User: The target is a protein containing a putative MazG NTP pyrophosphohydrolase catalytic core domain. Its sequence: MRLNDFAEDVHQIAVEHGWWIKPPSFPEVIALCHSELSEALEEYRKGKGANETYVINGAPQGIPFELADVILRILDYCGHEGIDIERCLEEKNNFNRNRTFMHGGKVI

The starting antibody Fv: VH: QVQLVQSGAEVKKPGASVKVSCKAFGYDFTSYRIHWVRQAPGQGLEWVGWISLSYDGTSYAQKFQGRVTMTRDTSISTAYMELSRLRSDDTAVYYCARKKFGGPNGLASWGQGTMVTVSS VL: DIQMTQSPSSVSASVGDRVTIACQASQYVDIYLNWYQQRPGKAPQLLIYKASTLQSGVPSRFSGSGSGTDFTLTINSLQPEDFATYYCQQGFLPPLTFGGGTKLEIK

Modelled complex:
Amino acid sequence: MRLNDFAEDVHQIAVEHGWWIKPPSFPEVIALCHSELSEALEEYRKGKGANETYVINGAPQGIPFELADVILRILDYCGHEGIDIERCLEEKNNFNRNRTFMHGGKVI
Amino acid sequence: QVQLVQSGAEVKKPGASVKVSCKAFGYDFTSYRIHWVRQAPGQGLEWVGWISLSYDGTSYAQKFQGRVTMTRDTSISTAYMELSRLRSDDTAVYYCARKKFGGPNGLASWGQGTMVTVSS
Amino acid sequence: DIQMTQSPSSVSASVGDRVTIACQASQYVDIYLNWYQQRPGKAPQLLIYKASTLQSGVPSRFSGSGSGTDFTLTINSLQPEDFATYYCQQGFLPPLTFGGGTKLEIK
């Protein structure tokens, strides 16, 4: 499955469940991604391992699934806007491959 | 330079099936979905469905559910639409179109159309 | 299914005129509204997507507006090549549906 094609499915599911009837603003999308990242951090603070998963009331839990929730929110936005995330990932990774050691002396 | 080239016109009797091909040029075939849209003579446009070219996914309009099958052969960059149990009101030009990536589901590149005539 | 209603069904106009075509969805479709031009004997061509964004290569005399359920295509200063049939199409919820078309004829 191609990542852009998966993003189409993610976005269509979100539309079908009413998520885009009141479209979130870009700042709201970003805030919700931070919320999911905070949930991943809370799993870590509970002492959960990086690959530790479990189920509560049929819902998947753990750091991997909280990280997946961030990715799904990003892909939903990409599907809405038509952001070619596959191309962007390839270009950025190629840029990083050719990057000078330790960011060429730049502060992070 | 995106181009979609469809198979030639077909004449069929009621009850038969037809399989229309759509060969893609000038882009990565697996990166975009193919939609099928038909147009009866002198009439408007009617969506038939889409097929994903990167995984085993399809969606058909309810009107065609059970009579249409969309397939692909990625080795030759070709999508197919097969319509079975044909009847006279299936007479139409059948278009394949490449979906523009993103939410509005716009159809940016169209094949030339394949006329399918169903006559008794 | 979301029904798309276009008005008028046909319009007669002269070169240089301004023409407006309306499209109404039977329920909310956000900005998931596309416009197509079809010349006789040819496949449709995408003109506008996301209600108001011109497809690459489309002249600036075409414009689109609207959101939710009510949408408009405007053609300023008609040219001879603009005499064709125009369709709106919603892309919000399957099945994708088209308006009935608006035939633009030379007066």

What site does it cover?

Advisor: A mostly helical surface, including the target's R2, acidic D5, E8 and D9, hydrophobic V15, W20 and I21, and the stretch around H80. All structures and outcomes here are computed, not measured, and reflect how a model rates each variant's interface. Numbering is sequential along each chain.

User: What does VL Y32I do?

Advisor: It is predicted to impair binding. VL Y32 hydrogen-bonds to target H11 and rests against H80, whereas the isoleucine variant cannot be placed reliably. A branched side chain may be a poor substitute for a ring beside these histidines.

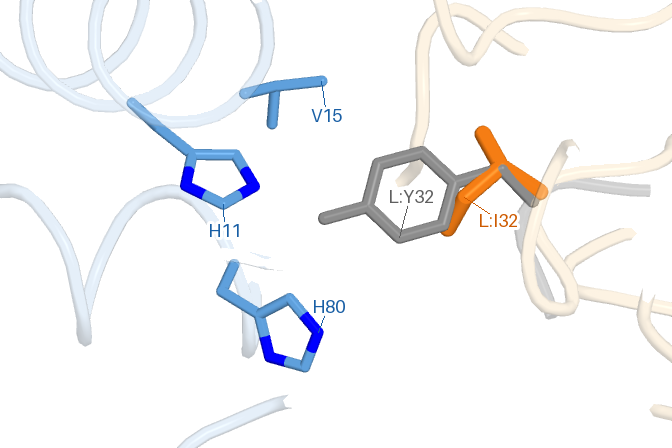
VL Y32I near target H11, V15 and H80, with the old side chain gray, the new orange and target residues blue. Dashes in these pictures mark polar contacts in a single prediction; the text follows the consensus of the predictions, so the two can differ.

User: And VH T30D and S54W with VL Y28V?

Advisor: They are expected to hurt badly. Originally, VH T30 hydrogen-bonds to target R2, VH S54 to target D5 and the R2 backbone, and VL Y28 to the backbone of target I21. No dependable pose emerges. Tryptophan may crowd the serine's space, but no substitution is isolated.

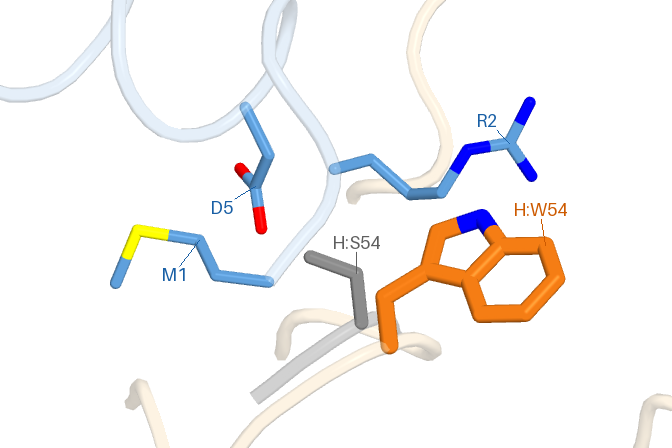
VH S54W, overlaid on the earlier pose, near target M1, R2 and D5.

User: What about VH S54Y, K99Y and N105D?

Advisor: This is a far poorer predicted binder, and its placement is uncertain. It gives up the serine's hydrogen bonds and the salt bridge from VH K99 to target E8. It also puts an acid at VH 105, which grazes E8 in the start, so repulsion may contribute.

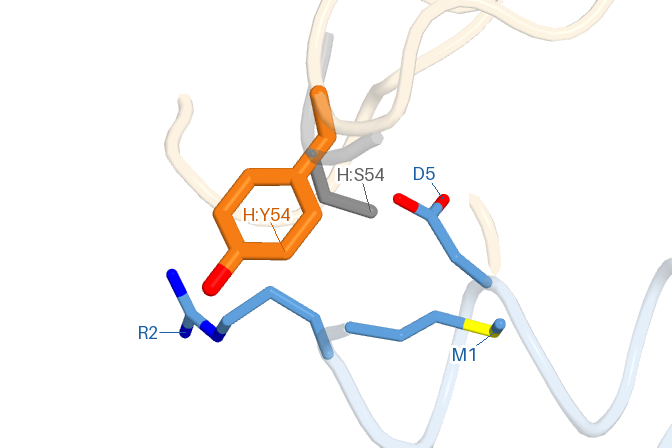
VH S54Y near target M1, R2 and D5.

User: VH S31T, R33F and G102A?

Advisor: Together they are predicted to diminish binding sharply, leaving no trustworthy pose. In the start, VH S31 hydrogen-bonds to target R2, VH R33 forms salt bridges with target D5 and D9, and VH G102 skims the surface. Losing those bridges is one plausible cause.

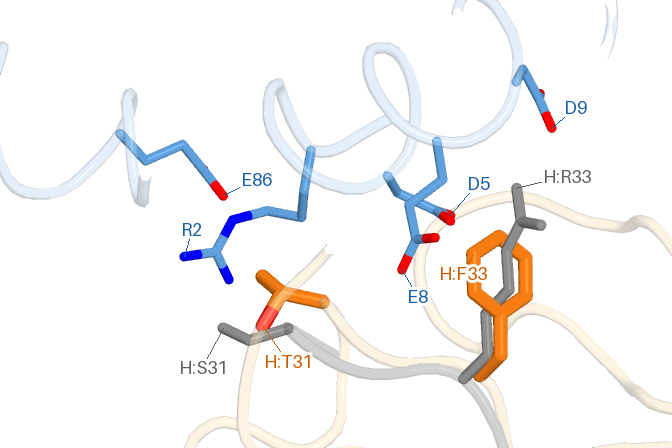
VH R33F and S31T, overlaid on the earlier pose, near target R2, D5, E8 and D9.

User: How about VH F101G with VL Y32M and L93V?

Advisor: The combination is predicted to be harmful. It removes the VH ring lying against target N4, E8, G82 and I83 and the VL ring beside target H80, and shortens the leucine touching target E16. Lost packing may be responsible, though the new contacts are unresolved.

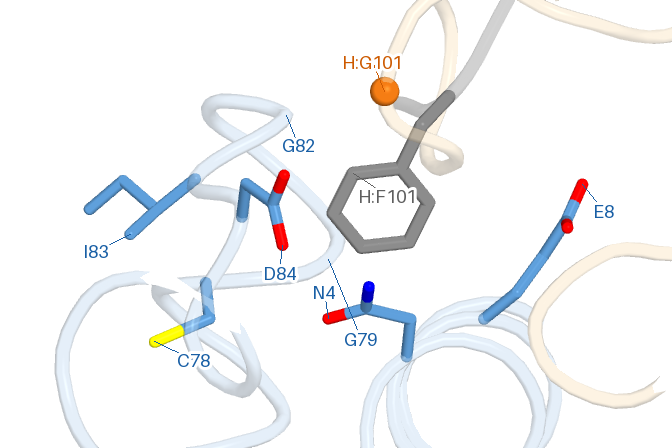
VH F101G near target N4, E8, G82 and I83.

User: And VL Y32F?

Advisor: It is predicted to be harmless, with no clear gain, so the start remains the running best. The hydrogen bond to target H11 disappears while packing against H80 persists. Given isoleucine's result, the ring seems to matter more than the hydroxyl.

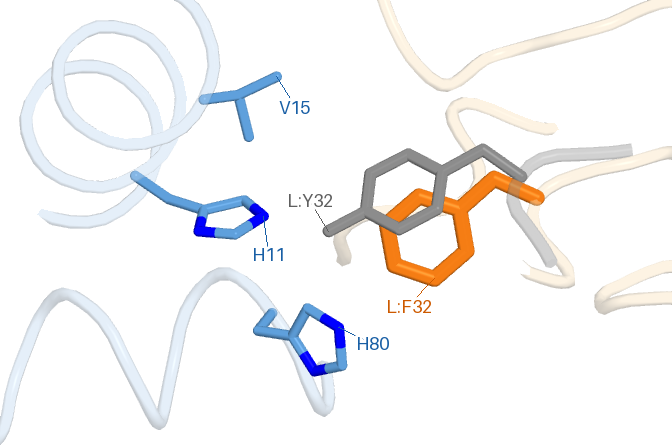
VL Y32F near target H11, V15 and H80.

User: What do VL D30N, F92W and L93K do?

Advisor: They are predicted to improve binding, and this variant becomes the running best. VL N30 hydrogen-bonds to the backbone of target W20, whereas aspartate hardly reaches the target. VL W92 keeps phenylalanine's contact with target V15 and extends its larger ring to W20. VL 93 shifts from target E16 to V15, and VL P94 loses its packing against target Q12. The added bond and hydrophobic coverage may both contribute.

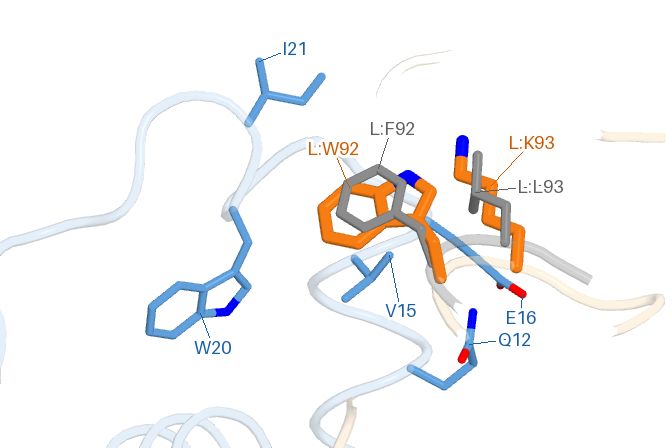
VL F92W and L93K near target V15, E16 and W20.

User: VH D28E with VL Y28I and Y32W?

Advisor: This is a poorer predicted binder than the running best. VH 28 keeps its charge but loses its salt bridge to target R2, and VL 28 lets go of target I21. VL W32 still lies against target H11 and H80, without the hydrogen bonds tyrosine now makes to both. These losses apparently outweigh a new bridge from VH R33 to target E8.

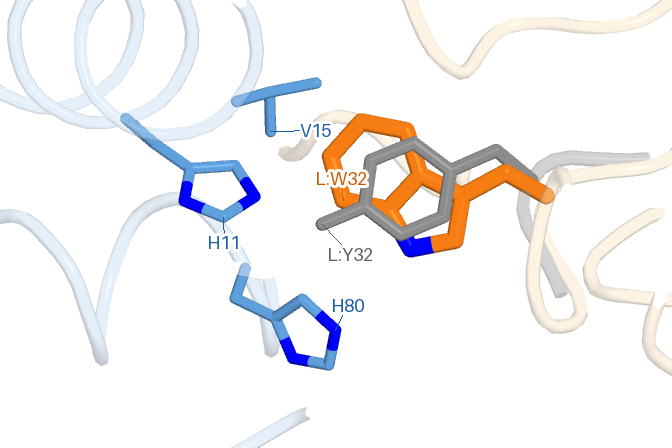
VL Y32W near target H11, V15 and H80.

User: What about VH S31K?

Advisor: It is predicted to boost binding and is carried forward. Serine's hydrogen bond to target R2 gives way to packing along R2 and a salt bridge with D84. Lysine's length and charge probably let it use an acid beyond serine's reach.

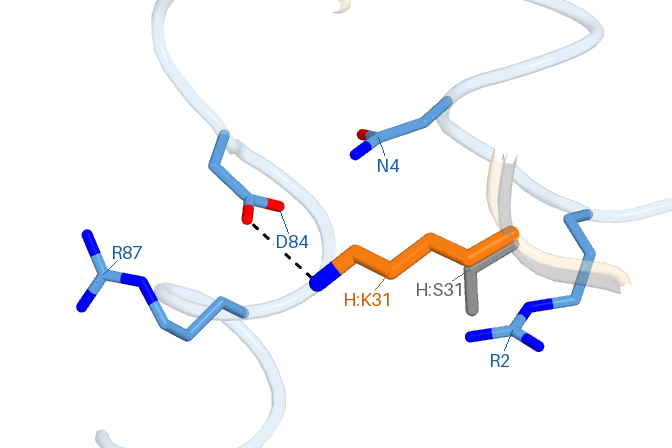
VH S31K near target R2 and D84.

User: And VH K100L?

Advisor: This substitution is expected to help, and joins the running best. Lysine and leucine both only brush target E8, so the contacts do not explain the gain.

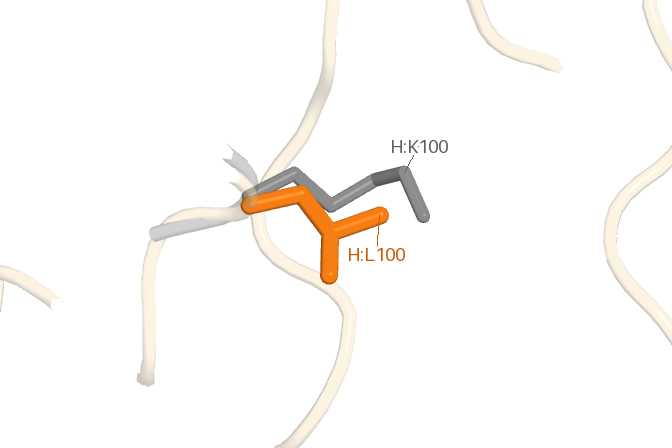
VH K100L, with no target residue close enough to draw.

User: How do VH K31S and G57A with VL W92F fare?

Advisor: They are predicted to impair binding severely. VH 31 loses its bridge to target D84, VL 92 its contact with target W20, and VL K93 its packing against target V15. VH 57 makes no stable contact either way. Losses on both chains may add up.

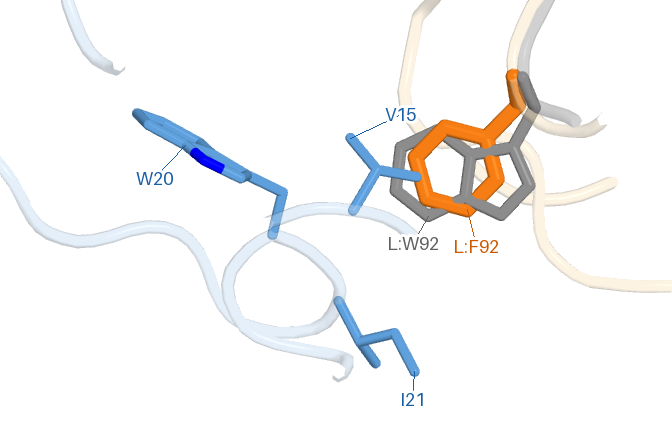
VL W92F near target V15, W20 and I21.

User: VH D28Q and F101Y with VL P94T?

Advisor: This variant is a poorer predicted binder. VH 28 trades its salt bridge with target R2 for a hydrogen bond, VL 94 loosens from target Q12, and VL K93 leaves target V15. VH Y101 gains hydrogen bonds to the backbone of target C78 and I83 but loses packing against C78 and G79. Tyrosine's own effect cannot be separated.

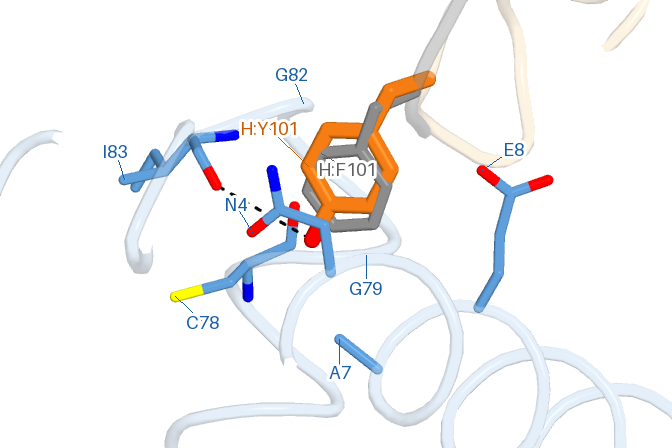
VH F101Y near target N4, E8, C78 and I83.

User: What does VH G102T do?

Advisor: It is predicted to be very harmful. Threonine presses against target G79, which glycine only skims, and new polar contacts form elsewhere with target E8 and E81. However, neighbouring VH F101 loses its packing against target A7, E8 and C78. Glycine probably allows the loop shape that seats this ring.

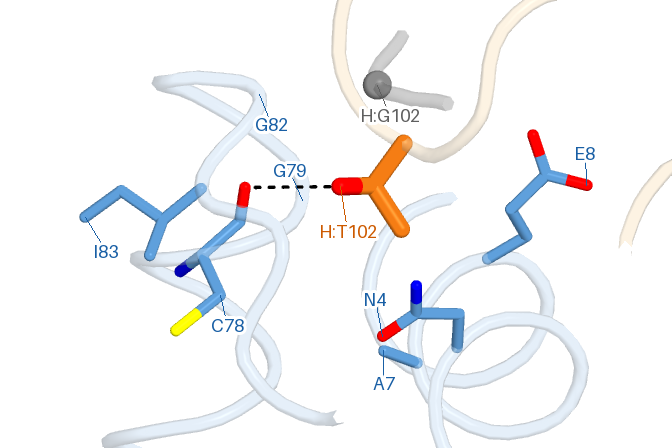
VH G102T near target A7, E8, C78 and G79.

User: And VH K31S alone?

Advisor: It is expected to hurt. The hydrogen bond to target R2 returns, but the D84 bridge goes. The drop is smaller than when VH G57A and VL W92F accompany it, suggesting that one or both carry a cost too.

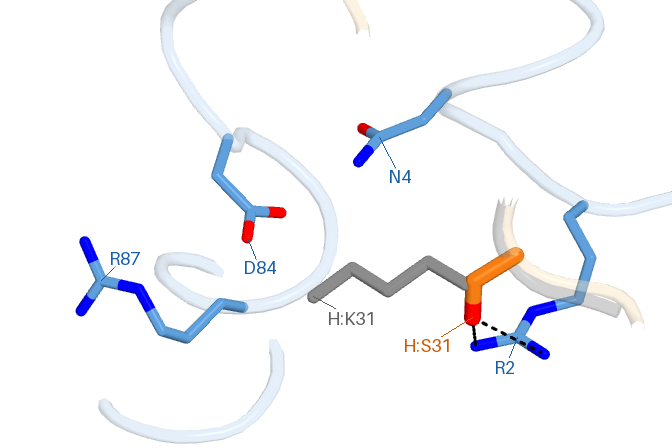
VH K31S near target R2 and D84.

User: What about VH R33G and G103A with VL Y32K?

Advisor: They are predicted to diminish binding greatly, and the complex cannot be modelled with confidence. The arginine bridging target D5 and D9 is gone, as is the ring against target H11 and H80. Alanine might also disturb the backbone hydrogen bond between VH 103 and target G79.

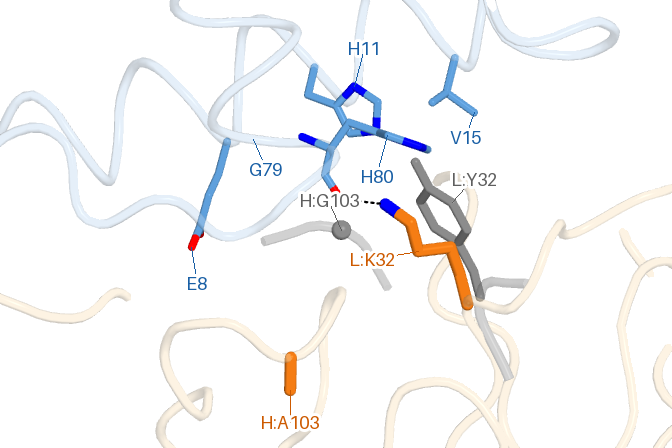
VL Y32K and VH G103A near target H11, G79 and H80.

User: Which design is best overall?

Advisor: The one carrying VH S31K and K100L with VL D30N, F92W and L93K: VH: QVQLVQSGAEVKKPGASVKVSCKAFGYDFTKYRIHWVRQAPGQGLEWVGWISLSYDGTSYAQKFQGRVTMTRDTSISTAYMELSRLRSDDTAVYYCARKLFGGPNGLASWGQGTMVTVSS VL: DIQMTQSPSSVSASVGDRVTIACQASQYVNIYLNWYQQRPGKAPQLLIYKASTLQSGVPSRFSGSGSGTDFTLTINSLQPEDFATYYCQQGWKPPLTFGGGTKLEIK

It is a far better predicted binder than the start, with a moderately confident interface.

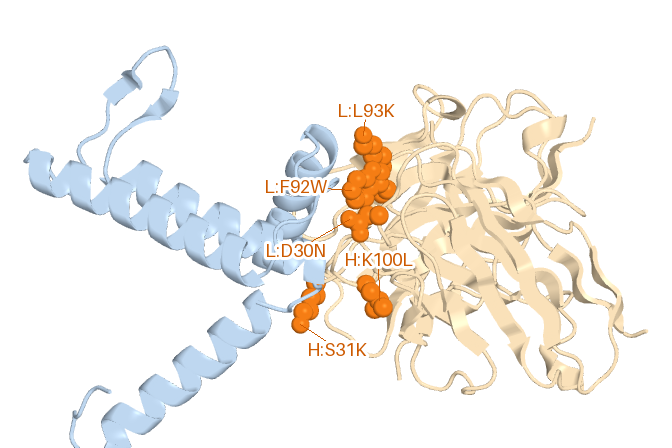
The final complex, with the target pale blue, the binder pale orange and side chains that differ from the start as orange spheres.

User: What does this target want from a binder?

Advisor: The predictions favor positive side chains facing the target's acids: VH K31 for D84 and, judging from combined substitutions, VH R33 for D5 and D9 and VH K99 for E8. Similarly grouped evidence supports VH D28 and a small, polar VH S54 around target R2, and VL N30 and Y28 beside the backbone of target W20 and I21.

They also favor aromatic packing: VH F101 against target E8 and I83, tyrosine or phenylalanine at VL 32 against target H80, and VL W92 over target V15 and W20. Leucine is preferred to lysine at VH 100, for unclear reasons. Keep glycine at VH 102, and avoid removing the salt bridges, stripping those rings or adding bulk at VH 54.